Side-chain changes in a nanobody against a Fusarium ACB domain protein

The target was an ACB domain-containing protein from the Fusarium incarnatum-equiseti species complex. The binding site spanned a helical surface of mixed aromatic, aliphatic and charged residues, together with nearby loops.

Target sequence: MADQARIQDSKEKFQVAFDQIVSQEQAAKAVYEQEESMGLTDGVAFDAWAAQNQYPPYMHAKHQYQGARAAYEMALQHGDPEGYQAWTEKVKKEAWDNMGPNGPNFNVLVGPN

Starting nanobody: QVQLVESGGGLVQAGDSLRLSCAASGRTFRIFAMAWFRQAPGKEREFVAAITWYDGRTYYADSVRGRFTISKDNAKNTVNLRMNSLKSEDTAIYYCAALEEVIIDGIDKPEEYDYWGQGTQVTVSS

The two are predicted to dock like this:
């Protein structure tokens, strides 16, 4: 019971971190492309440019992603991942049976709260 | 929204190596993980390997660990599967798949994957 809530909480936080890294990578690439067009990147590829902390919000998002993934993996390692999966499948089936294929996103419904 | 195209399949002899590639196009920036699955005649689709996009973590089925290597090329939006020491039991259609949801405990489950390629045949003769 507590393991399922702990796993779901850590997964939800990892989903937020993933959404943030997707957003910040897009923002960082836009800045990189603009600087590249002005000759300011000195031929450095995006990954190397970003590693120089040229766009701090992206590097912050990467660190948060790594931490959130580790917390999620730890929750899986110390919890009952098979029980968690059975629970989420039951919730998904119930949502489907009540609303059909146009029902809400399963991952949004299965949050810890 | 994401299209996946496999290449590199073919007929080889046992002990040979082969390299599969999967090119992703479309809205690829939301891909969390990419994977290879395979299906032999009369069998269910079987997990082979997966890689998470942003941090490059790899996962392997026990039957291929040490022989197969999954890797990614961010610049080309491609995932590769290098298959060494091929055996007749590796004969199958190999499918590339992509996952948008952050799922690790089900990364080996084909029902979790959102996009699929059409597959490429690998045949290993005895």
């Amino acid at each position: 019971m507590a393991d399922q809530a702990r796993i779901q909480d850590s997964k939800e936080k990892f989903q937020v971190a993933f959404d943030q890294i997707v957003s910040q990578e897009q923002a960082a690439k836009a800045v990189y492309e603009q600087e590249e067009s002005m000759g300011l990147t000195d031929g450095v590829a995006f990954d190397a440019w970003a590693a120089q902390n040229q766009y701090p919000p992206y590097m912050h998002a990467k660190h948060q992603y790594q931490g959130a993934r580790a917390a999620y993996e730890m929750a899986l390692q110390h919890g009952d991942p098979e029980g968690y999966q059975a629970w989420t499948e039951k919730v998904k089936k119930e949502a489907w049976d009540n609303m059909g294929p146009n029902g809400p996103n399963f991952n949004v419904l299965v949050g810890p709260n | 929204q994401v299209q996946l195209v496999e290449s590199g399949g073919g007929l080889v002899q046992a002990g040979d190596s082969l390299r599969l590639s999967c090119a992703a196009s479309g809205r690829t920036f939301r891909i969390f993980a990419m994977a290879w699955f395979r299906q032999a005649p009369g069998k269910e689709r079987e997990f082979v390997a997966a890689i998470t996009w942003y941090d490059g973590r790899t996962y392997y089925a026990d039957s291929v660990r040490g022989r197969f290597t999954i890797s990614k090329d961010n610049a080309k939006n491609t995932v590769n599967l290098r298959m060494n020491s091929l055996k007749s039991e590796d004969t199958a259609i190999y499918y590339c798949a992509a996952l948008e949801e952050v799922i690790i405990d089900g990364i080996d489950k084909p029902e979790e994957y959102d996009y699929w390629g059409q597959g490429t045949q690998v045949t290993v003769s005895s």

All structures and changes in binding described here were predicted by computation, and none was measured. Numbering runs sequentially along each chain, without an antibody scheme. Each variant was made from the template, meaning the best design so far, and was compared with it.

The first variant was Tyr54→Arg + Glu100→Asp. In CDR2, Tyr54 lay against target Phe18, Ile21, Val22, Glu25 and Tyr65 and hydrogen-bonded to Glu25, while Glu100 in CDR3 only grazed Phe18. Edited this way, the binder was predicted to bind about as strongly, and the template stayed. Arg54 kept target Ile21 and Val22 and formed a salt bridge with Glu25, which may have offset the lost aromatic contacts. Asp100 remained peripheral, and the binder's Val102 gained a backbone hydrogen bond to target Gln15.

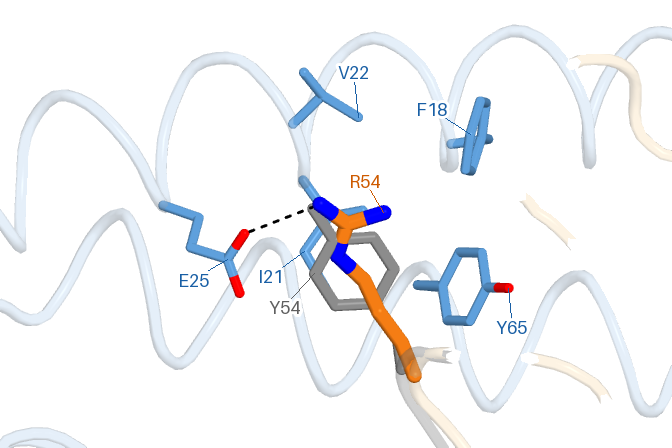
Tyr54→Arg is shown by target Phe18, Ile21, Val22, Glu25 and Tyr65, with the old side chain gray, the new one orange and target residues blue. Here and below, any dashes link polar atoms that lie close in one sampled model; the text goes by what most predictions agree on, which may be fewer bonds.

Tyr54→Ser + Val102→Phe changed the same tyrosine along with a CDR3 valine that rested on target Phe14, Gln15 and Phe18. The model suggested that this pair greatly hindered recognition, and it gave no reliable pose. Serine may have been too short or phenylalanine too bulky, but their effects could not be separated.

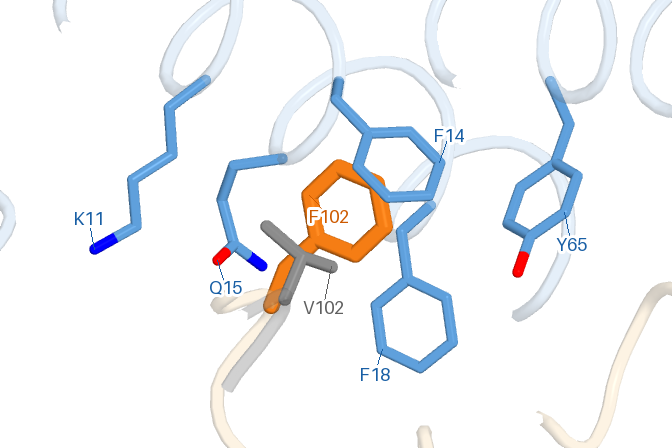
Val102→Phe is laid onto the template's pose near target Lys11, Phe14, Gln15, Phe18 and Tyr65.

Phe32→Ile replaced a CDR1 ring that sat against target Phe14 and Phe18. Predicted affinity was sharply reduced, and the binder could not be placed with confidence. Isoleucine is also hydrophobic, so the target's phenylalanines probably favored the flat shape of an aromatic partner.

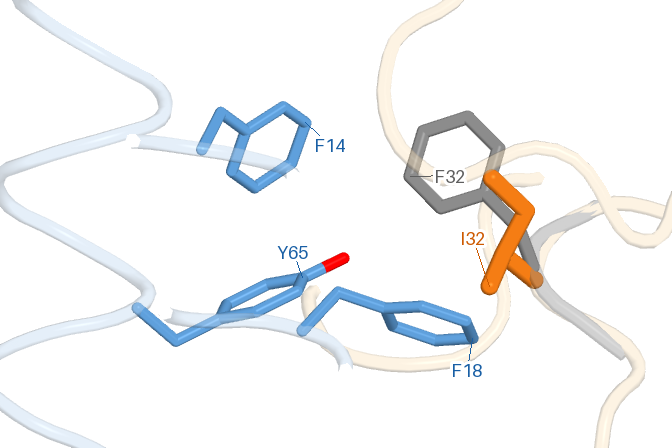
Phe32→Ile is laid onto the template's pose near target Phe14, Phe18 and Tyr65.

Arg57→Glu + Asp105→Trp altered both CDR2 and CDR3. Arg57 formed a salt bridge with target Glu73 and lay against Arg69 despite their like charges, while Asp105 touched target Leu76. With these changes came much looser predicted binding and no dependable pose. Glutamate could have repelled target Glu73, and tryptophan could have crowded the interface, so either might have been responsible.

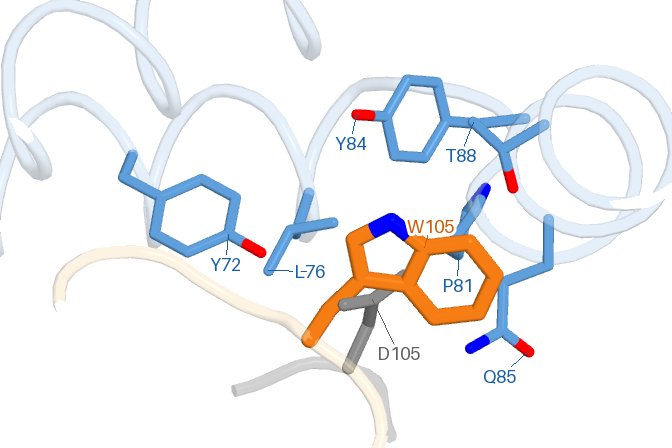
Asp105→Trp is laid onto the template's pose near target Tyr72, Leu76, Pro81, Tyr84, Gln85 and Thr88.

Ile104→Arg changed a CDR3 residue nestled against target Arg69, Tyr72 and Glu73. This binder was expected to bind far less strongly, and no convincing complex emerged. Although those neighbors included charged residues, their side chains have nonpolar stems, which probably suited compact isoleucine better than a long, charged arginine.

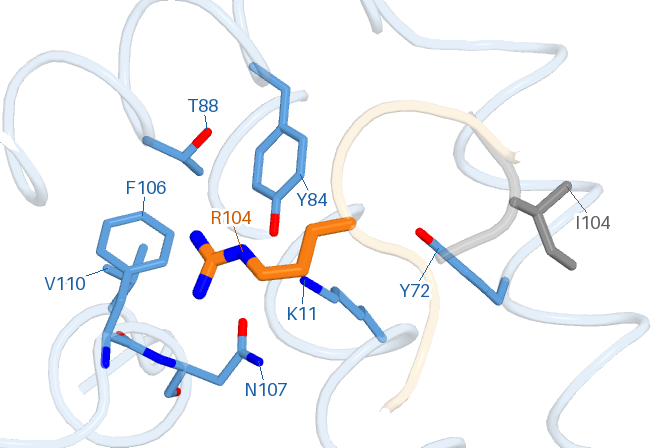
Ile104→Arg is laid onto the template's pose, with target Lys11, Tyr72, Tyr84, Thr88, Phe106, Asn107 and Val110 drawn.

Ile104→Tyr put a ring in place of the same isoleucine, beside target Arg69, Tyr72 and Glu73. The model indicated severely hindered recognition, again without a trustworthy pose. Together with the arginine result, this suggested a snug space with little tolerance for larger, more polar side chains.

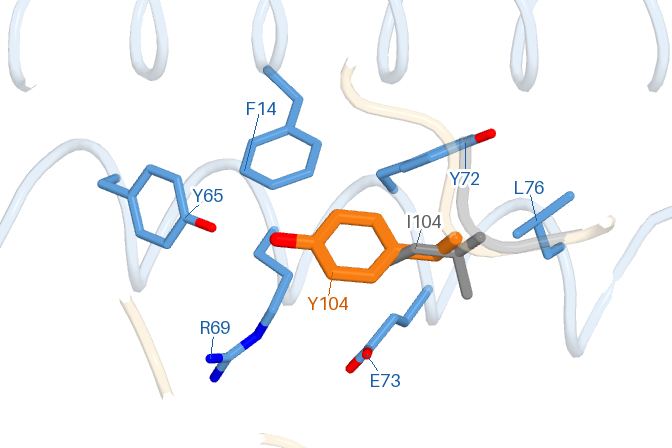
Ile104→Tyr is laid onto the template's pose near target Phe14, Tyr65, Arg69, Tyr72, Glu73 and Leu76.

Asp55→Tyr replaced a CDR2 acid that touched target Tyr65 and formed a salt bridge with Arg69. Computed affinity fell steeply, and the binder's position was left uncertain. Tyrosine could not supply the negative charge, and its bulk may have added to the cost.

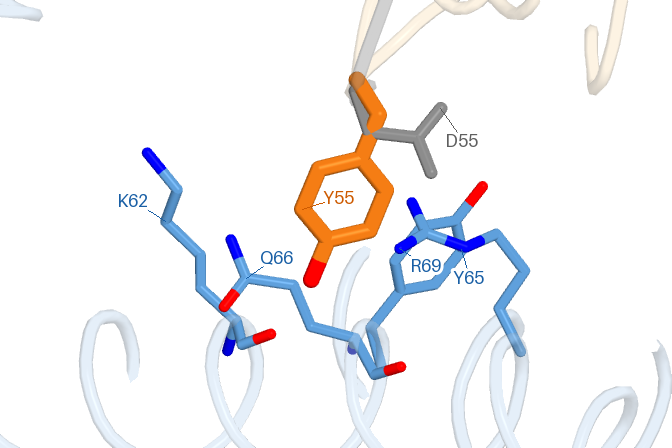
Asp55→Tyr is laid onto the template's pose near target Lys62, Tyr65, Gln66 and Arg69.

Next came Phe32→Tyr + Glu101→Asp. Phe32 rested on target Phe14 and Phe18, while Glu101 in CDR3 formed a salt bridge with target Lys11 and both touched and hydrogen-bonded to Asn107. Introducing the pair left predicted binding roughly steady, so the template was retained. Tyr32 met both phenylalanines, and Asp101 kept the salt bridge and the packing but lost the hydrogen bond. Preserving the ring and the charge apparently preserved most of what mattered.

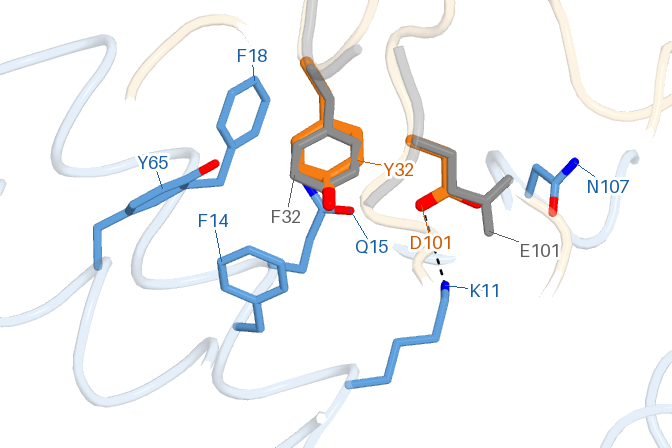
Phe32→Tyr + Glu101→Asp is shown with target Lys11, Phe14, Gln15, Phe18, Tyr65 and Asn107.

Asp55→Glu lengthened the acid that met target Tyr65 and Arg69 by one methylene group. So edited, the binder was predicted to bind more strongly, and it became the template. Glu55 kept the salt bridge, added a hydrogen bond to target Tyr65 and packed against Tyr65, Arg69 and Met99. The binder's Arg57 traded packing on target Arg69 for Lys93, and framework residues Tyr60 and Asp62 reached target Glu94 and Lys92, respectively. The extra reach probably let the acid engage both partners while the binder settled against the target's loop.

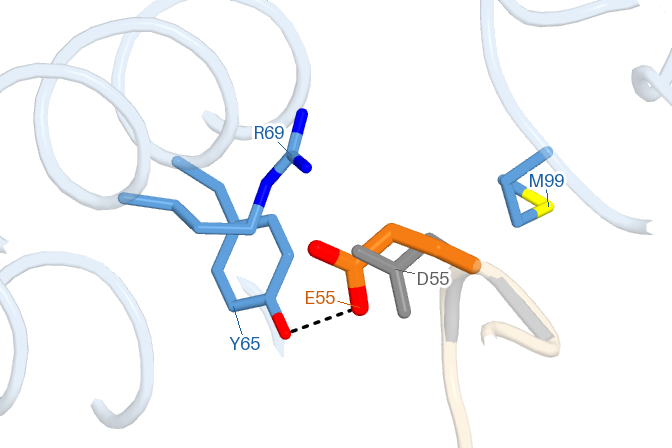
Asp55→Glu is shown with the old binder laid onto the new pose, beside target Tyr65, Arg69 and Met99.

Tyr54→Val, made on this new template, replaced the ring that spanned target Phe18, Ile21, Val22 and Tyr65 and hydrogen-bonded to Glu25. The model suggested that recognition suffered greatly, and it found no reliable pose. Short, nonpolar valine presumably could neither cover that patch nor engage target Glu25, whereas arginine had offered both length and a polar tip.

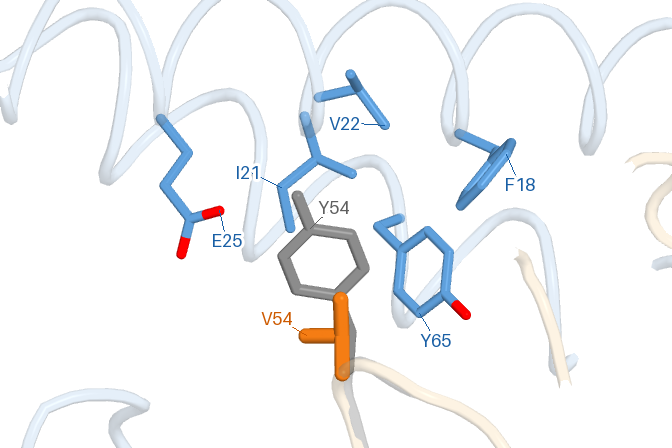
Tyr54→Val is laid onto the template's pose near target Phe18, Ile21, Val22, Glu25 and Tyr65.

Phe29→Tyr added a hydroxyl to a CDR1 ring that touched target Val22. Predicted affinity was greatly reduced, with no credible placement of the binder. That modest contact did not explain so large a loss, though the hydroxyl may have disturbed the packing of CDR1 itself.

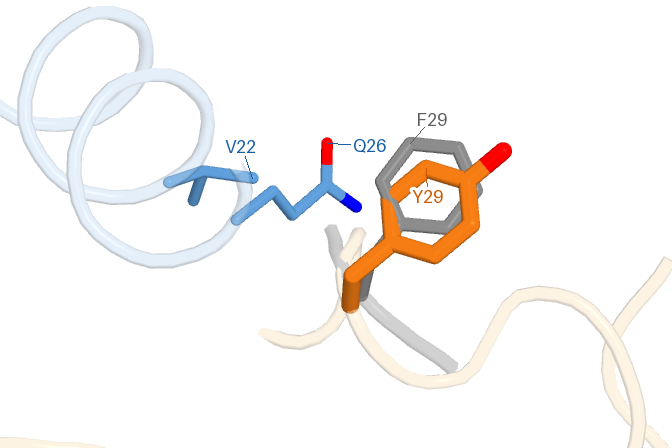
Phe29→Tyr is laid onto the template's pose near target Val22 and Gln26.

Tyr54→Trp + Ile107→Thr changed the tyrosine lying across target Phe18, Ile21, Val22, Glu25 and Tyr65, plus a CDR3 residue that brushed Trp87. The pair gave looser predicted binding. Trp54 retained only target Tyr65, and Thr107 still hardly met Trp87. The binder's Arg57, Tyr59 and Ile104 gained contacts with target Arg69, but packing on Lys93 and Glu94 was lost. A poor fit of the larger ring was a plausible cause, although the threonine could have contributed.

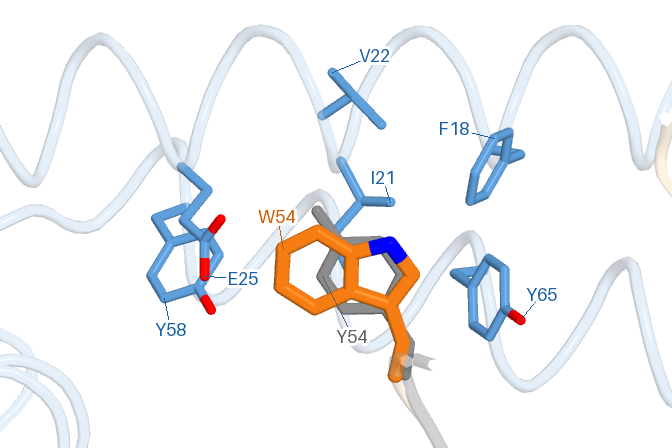
Tyr54→Trp is shown with target Phe18, Ile21, Val22, Glu25, Tyr58 and Tyr65.

Glu55→Leu replaced the acid that bonded to target Tyr65 and Arg69 and touched Met99. This binder was expected to bind less strongly. It adopted a different pose, with Leu55 against target Phe18, Asp19 and Val22. As with tyrosine here, removing the charge seemed to release an anchor that oriented the binder.

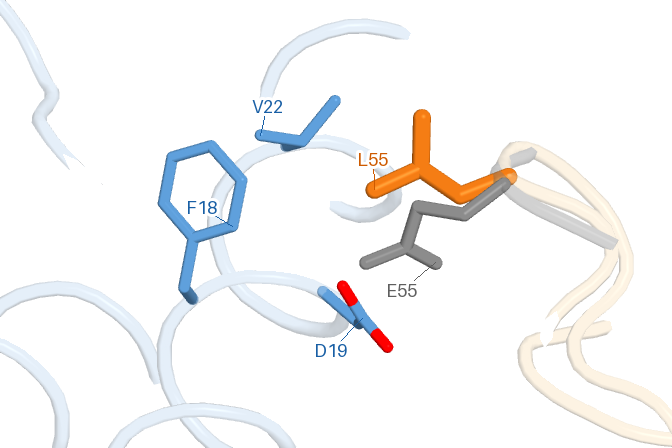
Glu55→Leu is shown with the old binder laid onto the new pose, beside target Phe18, Asp19 and Val22.

Asp108→Ile changed a CDR3 residue that hydrogen-bonded to target Trp87, formed a salt bridge with Lys90 and touched Val91. The model indicated much poorer recognition. The pose shifted, leaving Ile108 against target Trp87 alone. The binder also lost the packing of Phe47 on target Val91 and the hydrogen bond from Glu55 to target Tyr65. The aspartate's polar bonds had probably helped hold the wider interface in register.

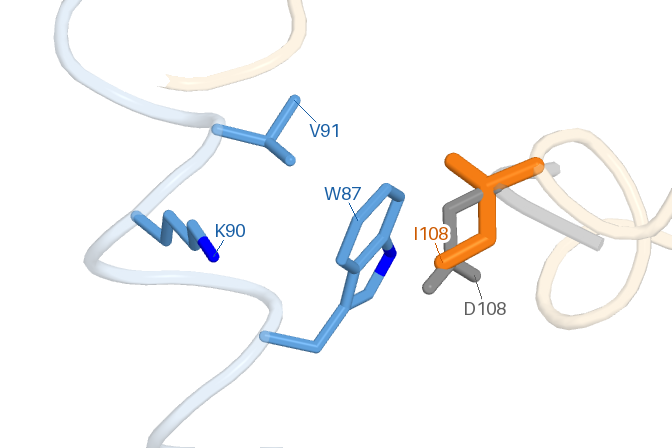
Asp108→Ile is shown with target Trp87, Lys90 and Val91.

Thr58→Asp altered a CDR2 residue whose backbone hydrogen-bonded to that of target Glu94. Computed affinity dropped sharply. Asp58 made no lasting contact, and the binder's Arg57 and Tyr59 no longer packed on target Lys93. Aspartate has the same backbone groups, so the likely trouble was its side chain, which brought negative charge toward a target loop carrying Glu94 and Asp97.

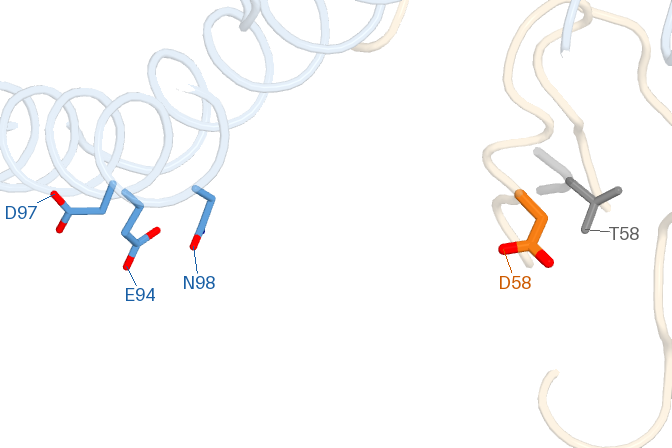
Thr58→Asp is shown with target Glu94, Asp97 and Asn98.

Arg57→Tyr replaced the arginine that paired with target Glu73, touched Lys93 and sat near the positive charges of both Lys93 and Arg69. The change brought far looser predicted binding. Tyr57 lay against target Arg69 in a shifted pose, and the binder's Phe47, Glu55 and Thr58 lost their respective packing on target Val91 and hydrogen bonds to Tyr65 and Glu94. The salt bridge appeared to be worth more than relief from nearby like charges, consistent with the earlier variant carrying Glu57.

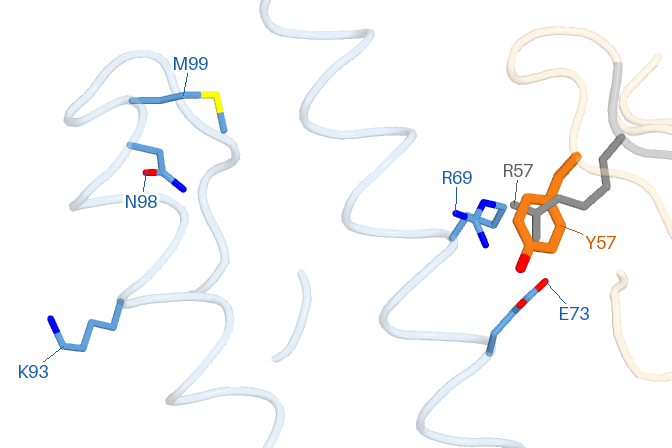
Arg57→Tyr is shown with target Arg69, Glu73, Lys93, Asn98 and Met99.

Phe32→Tyr + Pro110→Glu changed the ring against target Phe14 and Phe18, along with a CDR3 proline that had no stable target contact. With both changes, the binder was predicted to bind more strongly, and it became the template. Tyr32 kept the same partners, and Glu110 made no stable contact either. The binder's Tyr59 gained a hydrogen bond to target Arg69, and Ile104 gained packing on Arg69 and Leu76. A subtle adjustment of CDR3 may have helped, but neither change was tried alone, so neither could be given the credit.

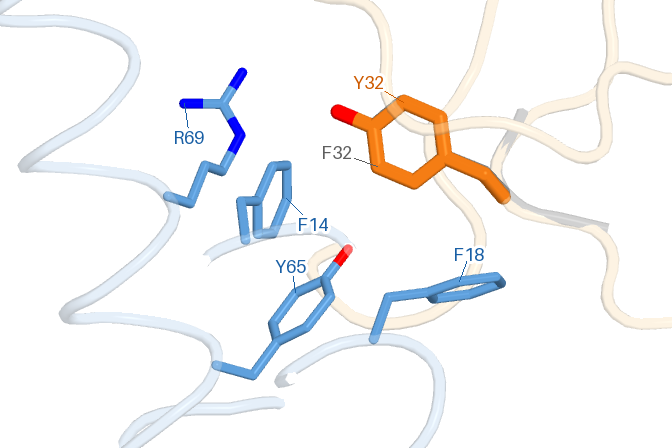
Phe32→Tyr is shown with target Phe14, Phe18, Tyr65 and Arg69.

Glu101→Ser shortened a CDR3 residue that, in this template, only grazed target Gln15 and no longer paired with Lys11. The model suggested enhanced recognition, and the variant became the template. Ser101 also just brushed Gln15, so the contacts did not explain the gain. Removing a flexible, charged side chain that lacked a partner may have helped.

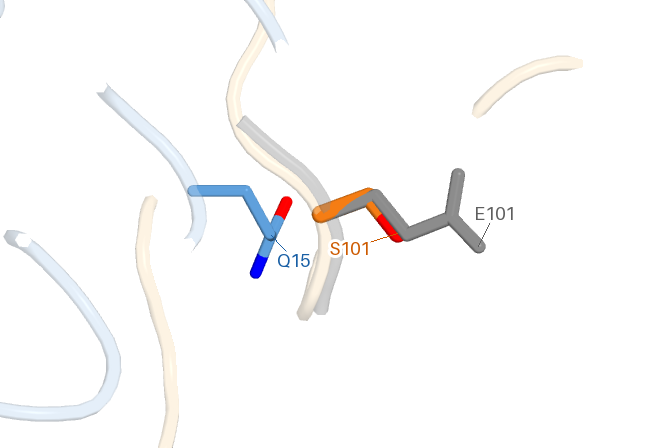
Glu101→Ser is shown beside target Gln15.

Asp105→Leu changed a CDR3 residue that lay against target Leu76 and Trp87 and hydrogen-bonded to Trp87 through its backbone. Predicted affinity was greatly reduced, and no dependable pose was found. Hydrophobic neighbors might have seemed to suit leucine, so the contacts offered little explanation. Aspartate may have supported the loop's shape, which would also fit the earlier result with Trp105.

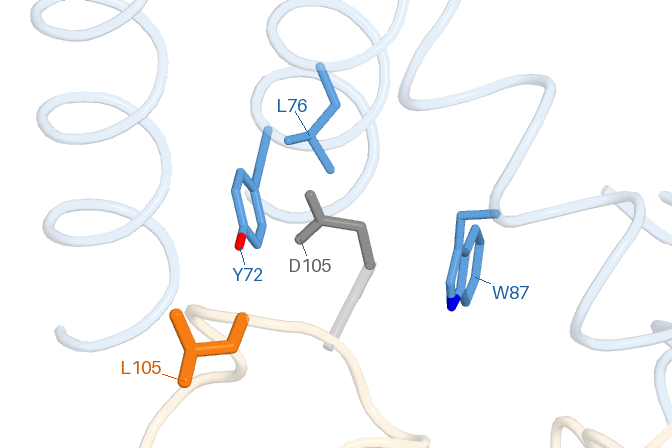
Asp105→Leu is laid onto the template's pose near target Tyr72, Leu76 and Trp87.

The best design overall carried Phe32→Tyr + Asp55→Glu + Glu101→Ser + Pro110→Glu. It was predicted to bind far better than the starting nanobody, and its interface was modelled with confidence.

Final sequence: QVQLVESGGGLVQAGDSLRLSCAASGRTFRIYAMAWFRQAPGKEREFVAAITWYEGRTYYADSVRGRFTISKDNAKNTVNLRMNSLKSEDTAIYYCAALESVIIDGIDKEEEYDYWGQGTQVTVSS

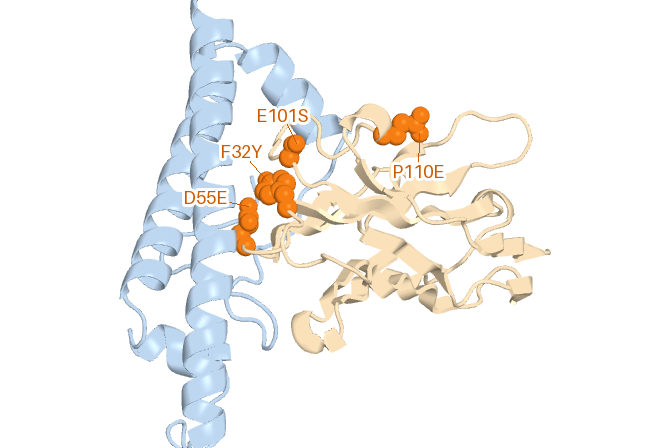
The whole final complex is shown with the target pale blue, the binder pale orange and the side chains that differ from the start as orange spheres.

On the target's hydrophobic patch, the predictions favored an aromatic ring at binder position 32, against Phe14 and Phe18, and a long side chain with a polar tip at position 54, reaching across Ile21 and Val22 to Glu25. Tyrosine served at both, and arginine was tolerated at 54 in a paired change. Compact Ile104 suited the space among target Arg69, Tyr72, Glu73, Leu76 and Trp87. The binder's Val102 and Arg30 also lay against target Phe18, with Arg30 pairing with Asp19, though neither was changed alone.

Around that packing, the predictions favored matched charges: binder Glu55 with target Arg69 and Tyr65, binder Arg57 with target Glu73, and binder Asp108 with target Lys90 and Trp87. The binder's Thr58 and Tyr60 held the target's loop through backbone hydrogen bonds to Glu94 and Lys92, respectively, while position 101 did better with serine than with an unpaired glutamate. The changes to avoid, by these predictions, were removing the paired charges, shortening the side chain at 54, losing the ring at 32, enlarging 104, placing an acid at 58, making 105 hydrophobic and adding a hydroxyl to Phe29.